Q: How does an antibody hold a patch where acids, bases and greasy side chains sit side by side, mostly on helices? A charged group there needs its opposite, and a greasy one needs cover. The target is a DUF507 family protein from Ignavibacteriota, and the binder is an antibody Fv.
Target: MKLVFNLEDKVSILLGEKSVNSNVIKSLEEELEFNEELRNEYFVQKTIKSLLKKRLKISFSTDERRKELLKKIYLEKLSNK
Starting VH and VL: VH: QVQLQESGAELVRPGASVKLSCKASGYTFTDFIINWVKQRPGQGLEWIGNIIFGNGNTNYNQKFKDKATLTVDKSSNTAYIQLSSPTSEDSAVYYCTRESPTRFYWGQGTTLTVSA VL: DIQLTQSPALMSASPGEKVTMTCSASSSVDDVYWYQQKPRSSPKPWIYLTNRLESGVPARFSGSGSGTSYSLTISSMEAEDAATYYCQQVDGFYITFGGGTKLELK

The predicted pose of the binder on its target:
């Protein structure tokens, strides 16, 4: 294992897009607790993936669009901008 | 690591307001979510709502919005659930859970008994 | 609200049998979380993010699924696995739980 992963690799591992040892995954999950940059990027990429999946739905209600907006606001508040 | 310590068991009369607590320790960032979950004897898990520690914002299950009030005290890292006008239907174990980016940490639960 | 339906509500398995239980969502969810609960105990986190085992969970357990269909599998039943299992999902801020599958030792 390399001593350092770049930000993009860490997020890919956390999202399950790369097959790695479970100890590496758990170490990165612990890093999410104290590394704000990693945590913010993880949430952004996870939200993008979730929103892209939802584009395949037949229809959206106004309430569903509001929920998605509130989630984006929540993520912005957690990023402590 | 993350630990959640909930208040001790409570026995209350119907209508007597009650406030249960959940103290968080071992966390490394200041803004996190505490969820509250109810479990009646022999029954499943119900999500009551949550509170965002950093700003006090709450989200409620519609079923509980007139029953439960969620608050936080940031100086003591403690979250609270207050139950208004308890009835026997409120007799249950109440769990707090801390939502991390990938998983959930659970407290041991607080048993509330509302005497008939 | 996303509803989670667990199937079956009650099942039995002999030691050594493969066990599979399901969690179906009323609309697509990103991940499911599983909890093991024994009588007079709090729920224990068991599987998170669909397929990741919590620390201390035996390797005979696995989780899988996507979209609206998720499952928990025990490759070989052991007596200590008898418990009630709950699934959970998160949709933005909102959490829902399945009704549970009670797994008994036959």
């Amino acid at each position: 294992m390399k001593l350092v992963f770049n930000l993009e690799d860490k997020v890919s591992i956390l999202l399950g897009e790369k097959s790695v040892n479970s100890n590496v995954i758990k170490s990165l999950e612990e890093e999410l607790e104290f590394n704000e940059e990693l945590r913010n990027e993880y949430f952004v990429q996870k939200t993008i993936k979730s929103l892209l999946k939802k584009r395949l739905k037949i229809s959206f209600s106004t309430d569903e669009r509001r929920k998605e907006l509130l989630k984006k606001i929540y993520l912005e508040k957690l990023s402590n901008k | 690591q993350v630990q959640l310590q909930e208040s001790g068991a409570e026995l209350v009369r119907p209508g007597a307001s009650v406030k249960l607590s959940c103290k968080a320790s071992g966390y490394t960032f200041t803004d996190f979510i505490i969820n509250w979950v109810k479990q009646r004897p022999g029954q499943g898990l119900e999500w009551i709502g949550n509170i965002i520690f950093g700003n006090g914002n709450t989200n409620y299950n519609q079923k509980f919005k007139d029953k439960a009030t969620l608050t936080v005290d940031k100086s003591s890292n403690t979250a609270y659930i207050q139950l208004s006008s308890p009835t026997s239907e409120d007799s249950a174990v109440y769990y707090c859970t801390r939502e991390s980016p990938t998983r959930f940490y659970w407290g041991q639960g607080t048993t509330l008994t509302v005497s008939a | 609200d996303i509803q989670l339906t667990q199937s079956p509500a009650l099942m039995s398995a002999s030691p050594g049998e493969k066990v599979t239980m399901t969690c179906s969502a009323s609309s697509s969810v990103d991940d499911v979380y599983w909890y093991q609960q024994k009588p007079r105990s709090s729920p224990k986190p068991w599987i998170y993010l669909t397929n990741r085992l919590e620390s201390g969970v035996p390797a005979r357990f696995s989780g899988s699924g996507s979209g609206t269909s998720y499952s928990l599998t025990i490759s070989s039943m052991e007596a200590e696995d008898a418990a009630t299992y709950y699934c959970q999902q998160v949709d933005g801020f909102y959490i829902t739980f399945g009704g549970g599958t009670k797994l008994e030792l036959k």

A: Numbering runs sequentially along each chain. The structures are computed, and every change in binding is a prediction, not a measurement. In the starting model, VH R98 and R103 form salt bridges with target E33 and E29. VL D31 and D91 do the same with target K46 and K54, and VL R52 also pairs with E29. VL Y48 hydrogen-bonds to E29, while VH P101 covers L32, R39, Y42 and F43. This start is the first current lead.

Q: Take VH N57Q/T102V with VL L53Y, in CDR-H2, CDR-H3 and CDR-L2. Real talk, is this mutant bad news for binding?

A: No, it's neutral news: predicted binding is about the same, and the current lead stays. T102 packs on target E29 and Y42, and V102 does too. L53 hydrogen-bonds to K26 through its backbone, as does Y53. Position 57 has no steady contact either way. The unchanged contacts probably explain the tie.

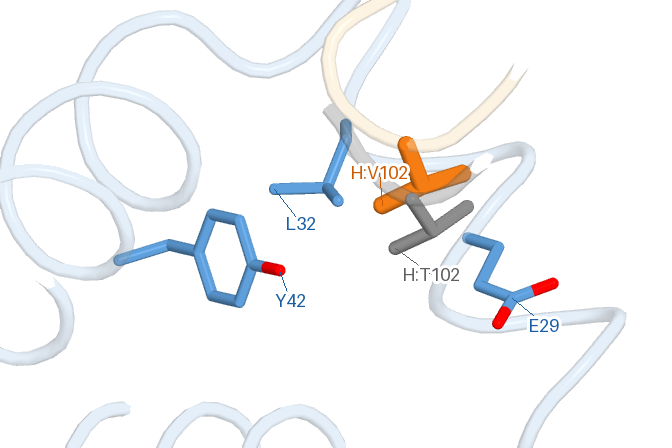
Close-up of VH T102V with target E29, L32 and Y42; the old side chain is gray, the new one orange and the target's residues blue. In every panel, a dashed line is a polar contact in that particular model; only those that persist from model to model count as bonds in the text.

Q: Next, VH R103S in CDR-H3 with VL D31G in CDR-L1. Any binding penalty?

A: Yes, a large one is predicted, so neither replacement is kept. R103 pairs with target E29, though it also sits near the like-charged K26, and D31 pairs with K46. Neither serine nor glycine carries a charge, so losing both salt bridges is the likely cause. The mutant's placement is too uncertain to read new contacts, and the two losses can't be separated.

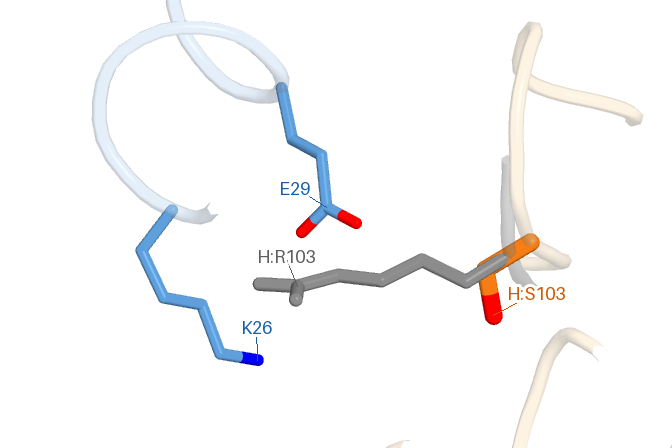
Close-up of VH R103S with target K26 and E29.

Q: I would be grateful to learn whether VH F29K/I33L/P101L with VL S27T is expected to keep, gain or lose binding. The first two sit in CDR-H1, P101 in CDR-H3 and S27 in CDR-L1.

A: It is likely to lose binding, so the current lead stands. L101 still covers target R39, Y42 and F43 but gives up L32, which may be part of the cost. K29 trades a faint touch on E33 for packing on F34, and L33 only grazes K77. S27 and T27 make no steady contact. The mutant doesn't show which replacement hurts.

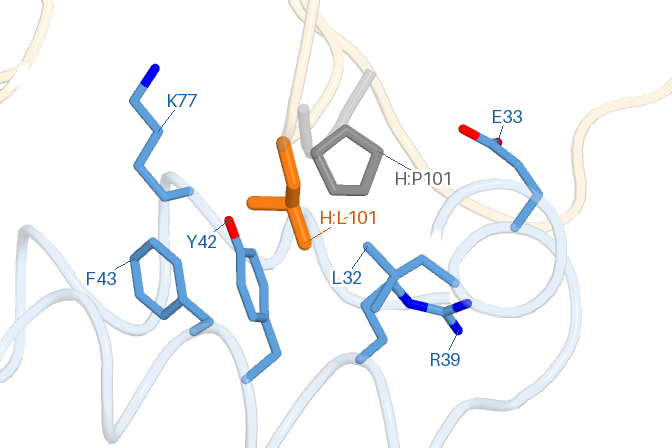
Close-up of VH P101L with target L32, E33, R39, Y42, F43 and K77.

Q: What is the expected affinity change for VH N55L, in CDR-H2, joined again by VL S27T?

A: A decrease, so both are dropped. N55 has no steady contact, whereas L55 packs on target L75. The binder also shifts: VH D31 gains a salt bridge with R39 but lies near the like-charged E36. P101 loses L32 and F43, and T102 loses E29. One new greasy contact probably doesn't repay those losses. Position 27 again touches nothing steadily.

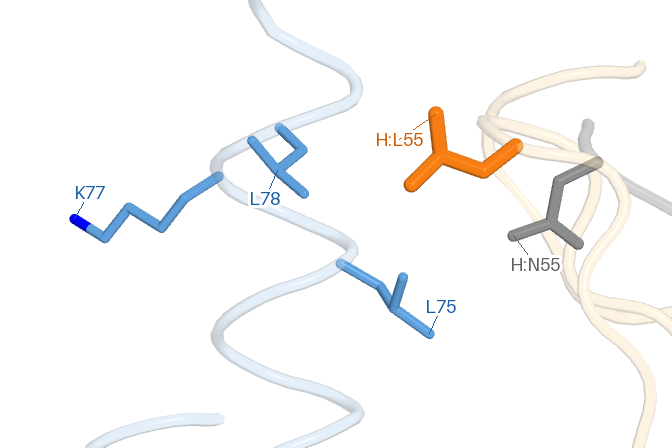
Close-up of VH N55L with target L75, K77 and L78.

Q: Now VH T28M/T102R with VL D30Y/F93Y, spread over CDR-H1, CDR-H3, CDR-L1 and CDR-L3. Assuming this mutant were built, would it beat the current lead at binding the target?

A: Probably not; it is predicted to fall short, and the lead is unchanged. R102 gains plenty: a salt bridge with target E29, hydrogen bonds to Y42 and the L14 backbone, and wider packing. Y30 swaps its bond to S50 for one to the L15 backbone, and Y93 packs on F43 and N80. But M28 can't hydrogen-bond through its side chain, so T28's link to the E33 backbone goes. The binder shifts too, and P101 loses L32 and F43. The contacts don't settle why the losses outweigh the gains.

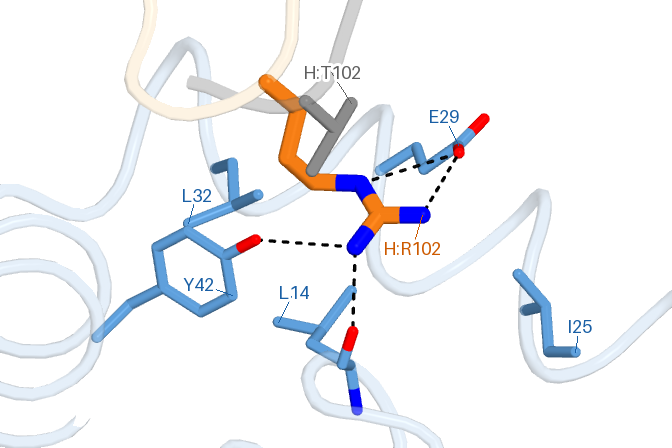
Close-up of VH T102R with target L14, I25, E29, L32 and Y42.

Q: Consider VH T28S in CDR-H1 with VL E54A in CDR-L2 and G92F in CDR-L3. Is that bad news?

A: Yes, predicted binding suffers, and the current lead holds. S28 only grazes target E33, without T28's hydrogen bond to its backbone. Serine keeps a hydroxyl, so polarity alone doesn't explain that. A54 loses a faint touch on K26, and F92 just brushes K77. P101 also loses F43 and T102 loses E29, so weaker CDR-H3 cover may contribute.

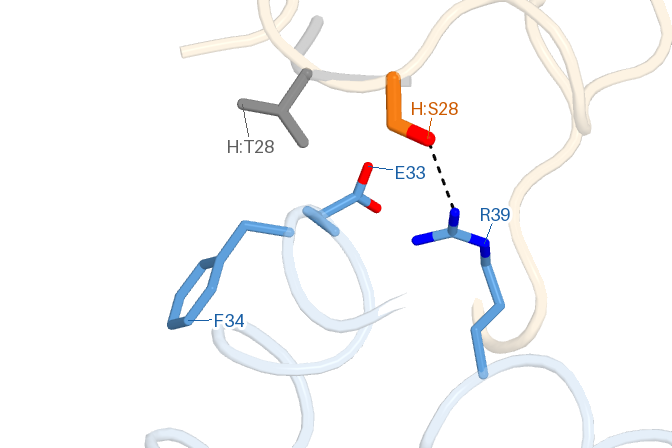
Close-up of VH T28S with target E33, F34 and R39.

Q: VH T102V returns, this time with VH I33T in CDR-H1 and VL Y94R in CDR-L3. Any binding penalty from this mutant?

A: None; it's a predicted bonus, and all three replacements are carried into the new current lead. Their direct contacts are modest: V102 grazes target L32 and Y42, while positions 33 and 94 touch nothing steadily before or after. The binder shifts, and VH D31 pairs with R39 near E36. P101 loses L32 and F43, and VL R52 loses its bond to the L14 backbone. The mutant with N55L shows a similar shift yet does worse, so the contacts don't explain this gain.

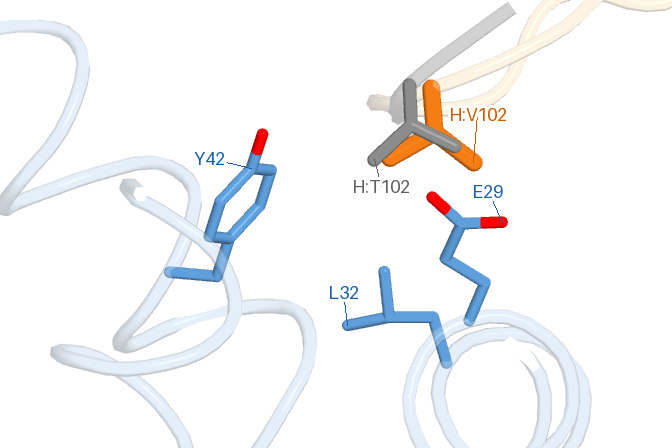
Close-up of VH T102V with target E29, L32 and Y42.

Q: Is VL Y48F/D91P, one framework replacement and one in CDR-L3, expected to keep, gain or lose binding?

A: It is likely to lose a great deal, so the current lead stays. F48 still packs on target E29 but can't make Y48's hydrogen bond. P91 has no charge to pair with K54. Elsewhere, VH Y105 loses its hydrogen bond to E33, VH F32 loses packing there, and VL L53 loses its backbone bond to K26. D30 does pack on S50. Losing polar and charged partners together is the plausible cause, with no way to divide the blame.

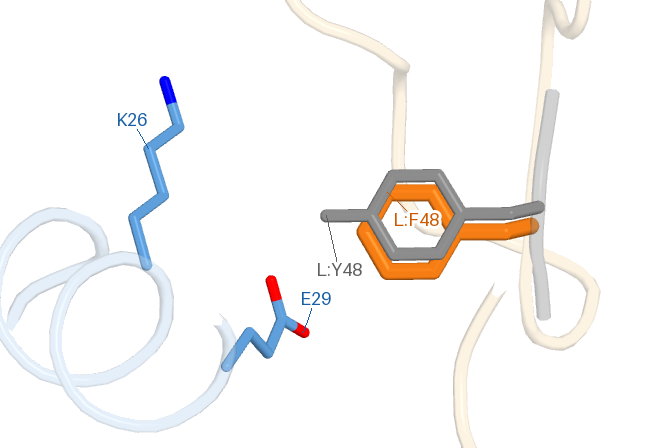
Close-up of VL Y48F with target K26 and E29.

Q: What affinity change is expected for VH F32W, in CDR-H1, with VL Y48N/R94S?

A: A large decrease, so nothing carries over. In the lead, F32 packs on target E33 and R39, and Y48 packs on and hydrogen-bonds to E29. The model can't place this mutant reliably, so its new contacts stay unknown. Asparagine is polar but lacks tyrosine's aromatic ring, which may matter at position 48. R94 has no steady contact to lose.

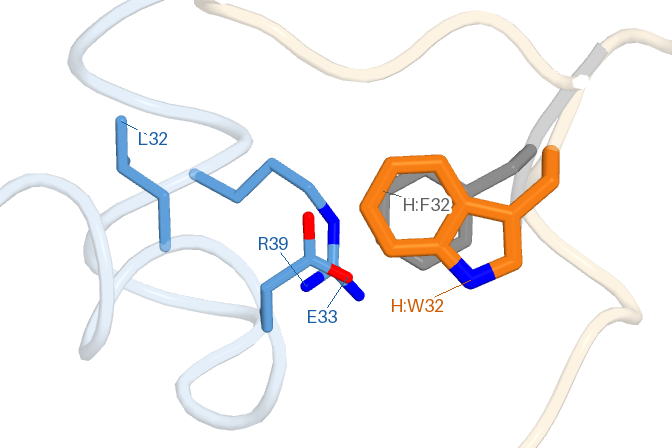
Close-up of VH F32W, laid onto the earlier design's pose, with target L32, E33 and R39.

Q: Suppose VH P101I in CDR-H3 joins VL Y48R and G92P. Would this mutant beat the current lead?

A: Probably not; it is predicted to fall far short, and the lead remains. R48 forms a salt bridge with target E29 but loses the tyrosine's hydrogen bond and packing. I101 covers Y42, F43 and K46 while giving up R39, and P92 merely brushes F43 and T47. VL L53 also loses its backbone bond to K26. Opposite charge at position 48 is apparently not enough to rescue this combination.

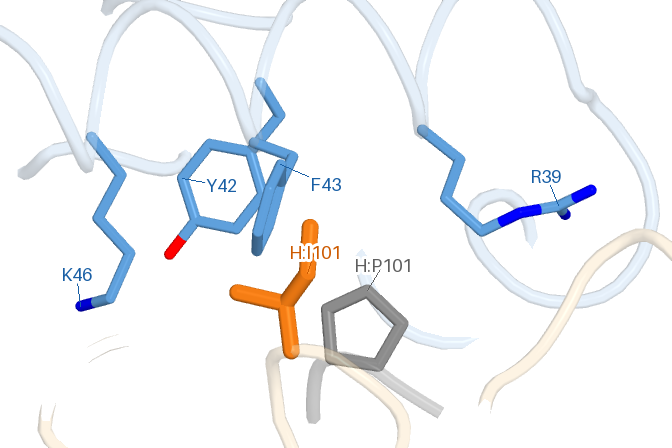
Close-up of VH P101I with target R39, Y42, F43 and K46.

Q: How about VH S100H in CDR-H3 with VL R52N in CDR-L2 and R94L in CDR-L3? Real talk, bad news?

A: Yes, predicted binding suffers badly, and all three are discarded. R52 pairs with target E29, and uncharged N52 makes no steady contact, which is the likeliest loss to matter. H100 drops S100's faint touch on E33. Position 94 contacts nothing steadily either way. P101 regains L32, evidently too little to compensate.

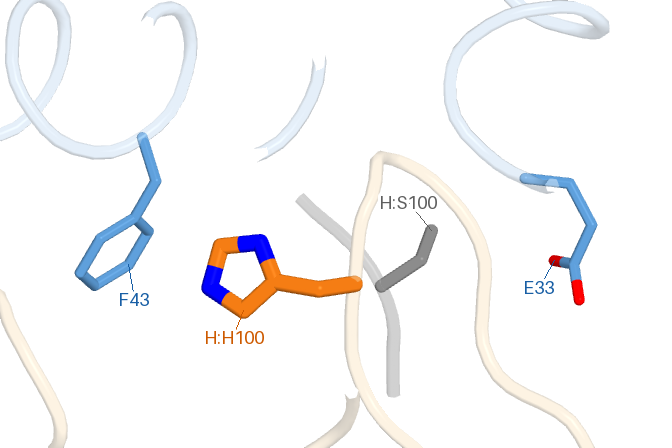
Close-up of VH S100H with target E33 and F43.

Q: Any penalty from VH Y105F in CDR-H3 with VL L53F in CDR-L2?

A: None predicted, and no bonus either, so the current lead is kept. F105 still packs on target E33 but loses Y105's hydrogen bond. F53 grazes K26 without L53's backbone bond. Meanwhile R52 regains its hydrogen bond to the L14 backbone, which may help balance the losses.

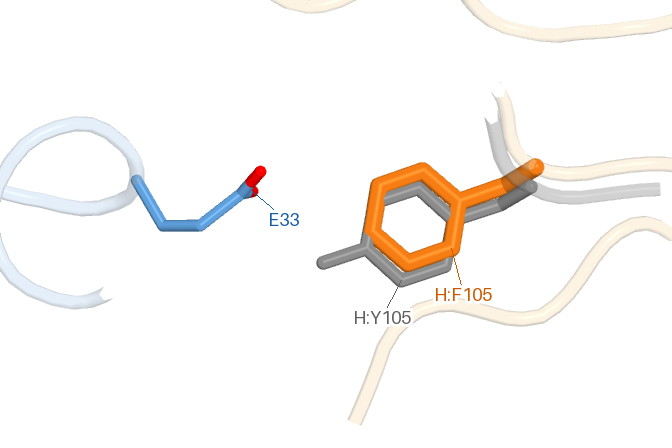
Close-up of VH Y105F with target E33.

Q: Position 105 again: is VH Y105K with VL G92E/F93I, both in CDR-L3, likely to keep, gain or lose binding?

A: Likely to keep it, at about the lead's level, so the lead doesn't change. K105 abandons the packing and hydrogen bond on target E33. E92 gains a salt bridge with R66, a natural match of charges, while I93 loses F93's packing on F43. The binder shifts and L53's backbone bond to K26 goes. The new charge pair may offset these losses.

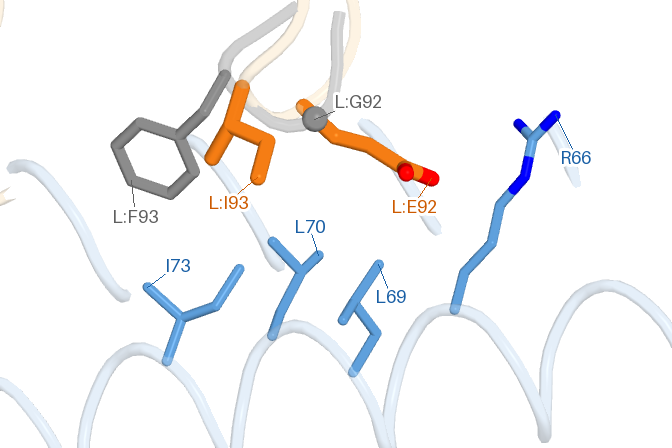
Close-up of VL G92E/F93I, with the old binder laid onto the new pose, and target R66, L69, L70 and I73.

Q: What is the expected affinity change for VH S100G in CDR-H3 with VL L53Y in CDR-L2?

A: An increase, and both replacements join the new current lead. G100 still only grazes target E33, and Y53 keeps the backbone bond to K26. P101 gains L32 but loses Y42, R52 regains its bond to the L14 backbone, and Y105 loses its bond to E33. The added R52 bond may help, but it also appears in the evenly matched Y105F/L53F mutant, so the cause stays open.

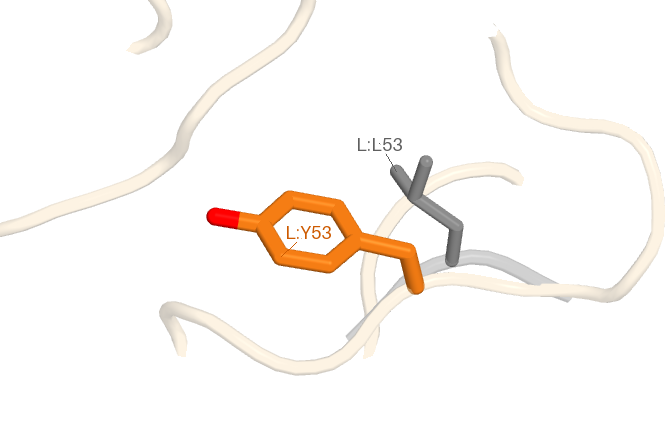
Close-up of VL L53Y, with no target residue close enough to be drawn.

Q: Now four at once: VH F32Q/F53V, in CDR-H1 and CDR-H2, with VL Y48K/F93D. Would this mutant beat the current lead?

A: Probably not; it is predicted to fall far short, so the lead stands. K48 pairs with target E29 but loses Y48's packing there and its bond to K26, a base like itself. Q32 loses E33 and R39, V53 loses K77, L78 and K81, and D93 loses K77. VH D31 also loses R39, N55 loses K81, and Y53 loses its backbone bond to K26. F29 gains R39 and Y105 regains E33. The broad loss of contacts fits the result, without isolating one culprit.

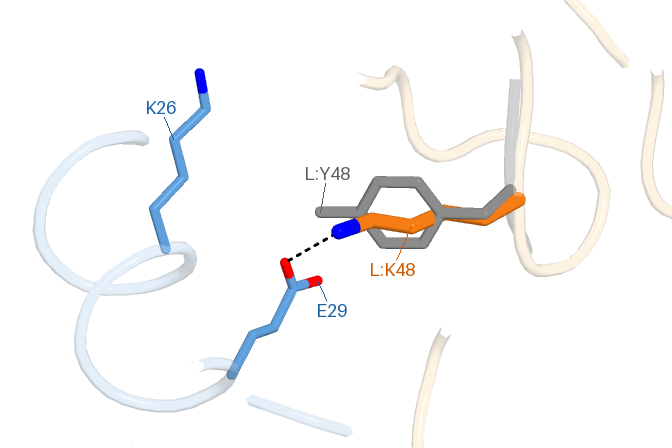
Close-up of VL Y48K with target K26 and E29.

Q: Then VH R98Q/P101I/V102T, all in CDR-H3. Is that bad news for binding?

A: Yes, predicted binding suffers, and the current lead is retained. Q98 has no charge to pair with target E33, a likely part of the cost. I101 keeps L32, E33, R39 and F43 and adds Y42, while T102 keeps Y42 but loses E29. After a shift, D31 and F32 lose R39 and F53 loses K81, though F29 gains R39.

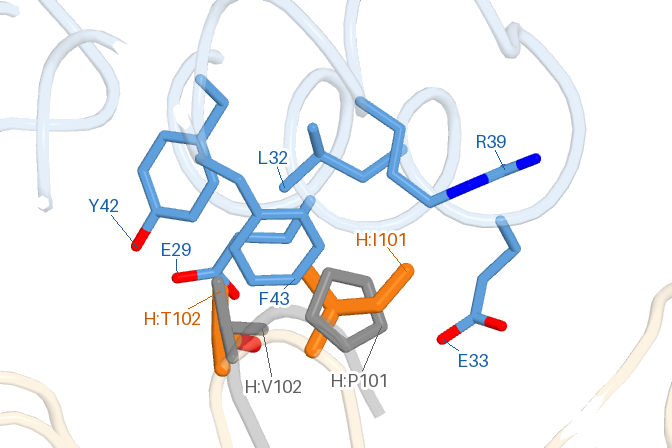
Close-up of VH P101I/V102T with target E29, L32, E33, R39, Y42 and F43.

Q: Any penalty from VH F32D/F53K with VL F93N/R94Y? The last of these restores the starting residue.

A: None; it's a predicted bonus, and all four enter the new current lead. D32 gives up packing on target E33 and R39, and K53 gives up K77, L78 and K81. N93 only brushes K77, N80 and K81, and position 94 stays without steady contact. D31 and P101 lose R39, and N55 loses K81. In return, T28 regains its hydrogen bond to the E33 backbone and F29 packs on R39. Those may help, but the contacts alone don't account for the gain.

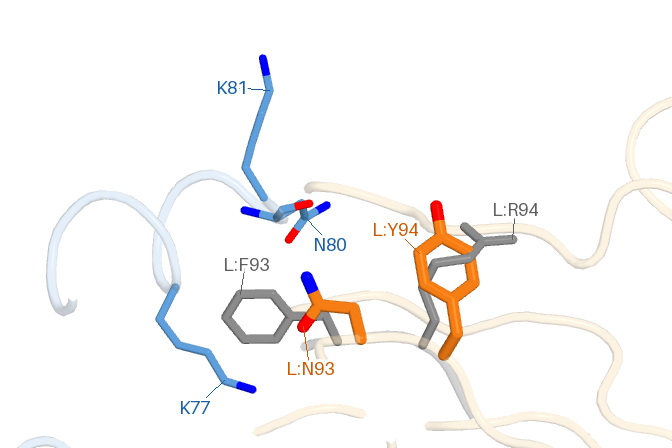
Close-up of VL F93N/R94Y with target K77, N80 and K81.

Q: Finally, VH V102I in CDR-H3 with VL N93F in CDR-L3. Keep, gain or lose?

A: Likely to lose binding, so neither is adopted. I102 keeps target E29 and Y42 and adds L32; F93 packs on K77 and K81; P101 regains R39. Only R52's packing on I25 disappears. More packing with weaker predicted binding is a result these contacts don't explain.

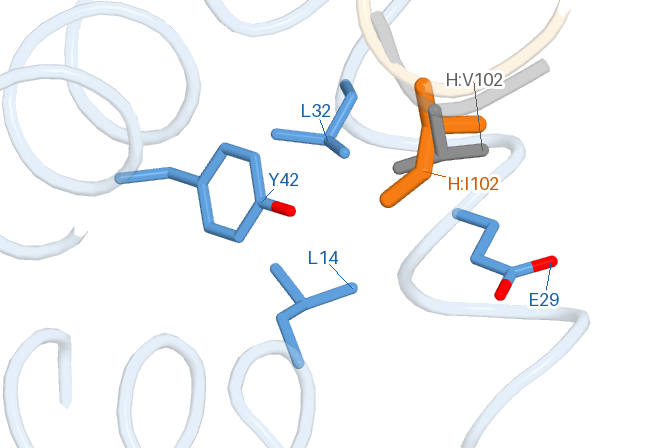
Close-up of VH V102I with target L14, E29, L32 and Y42.

Q: So which design finishes ahead, and what does this target want from a binder?

A: The lead from the VH F32D/F53K and VL F93N/R94Y mutant finishes best, with predicted binding far stronger than the start's.
Final VH and VL: VH: QVQLQESGAELVRPGASVKLSCKASGYTFTDDTINWVKQRPGQGLEWIGNIIKGNGNTNYNQKFKDKATLTVDKSSNTAYIQLSSPTSEDSAVYYCTREGPVRFYWGQGTTLTVSA VL: DIQLTQSPALMSASPGEKVTMTCSASSSVDDVYWYQQKPRSSPKPWIYLTNRYESGVPARFSGSGSGTSYSLTISSMEAEDAATYYCQQVDGNYITFGGGTKLELK

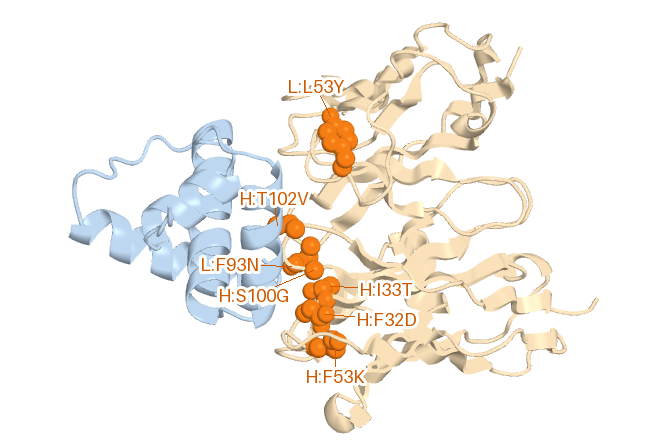
The whole final complex, with the target pale blue, the binder pale orange and the side chains that differ from the start as orange spheres.

The predictions favor matched charges at the core. VH R98 answers target E33, and VH R103 and VL R52 answer E29. VL D31 and D91 answer K46 and K54. Neutral replacements at these five positions appear only in weaker mutants, always with other changes.

VL 48 favors tyrosine, which combines an aromatic ring with hydrogen bonds to K26 and E29. Phenylalanine, asparagine, arginine and lysine all come in much weaker combinations. VH T28 also looks worth keeping for its bond to the E33 backbone, and VL D30 for its bond to S50.

In CDR-H3, proline at 101 and a small side chain at 102 suit L32, E29 and Y42. Valine and threonine tie at 102 in one early mutant; arginine and isoleucine there accompany losses. VH 105 is more forgiving, and VL 53 can vary while its backbone reaches K26.

At the rim, VH 32 and 53 don't need aromatics: aspartate and lysine sit there in the best design, though their separate effects are unknown. What to avoid is stripping charge from the core, or adding bulk merely to collect contacts.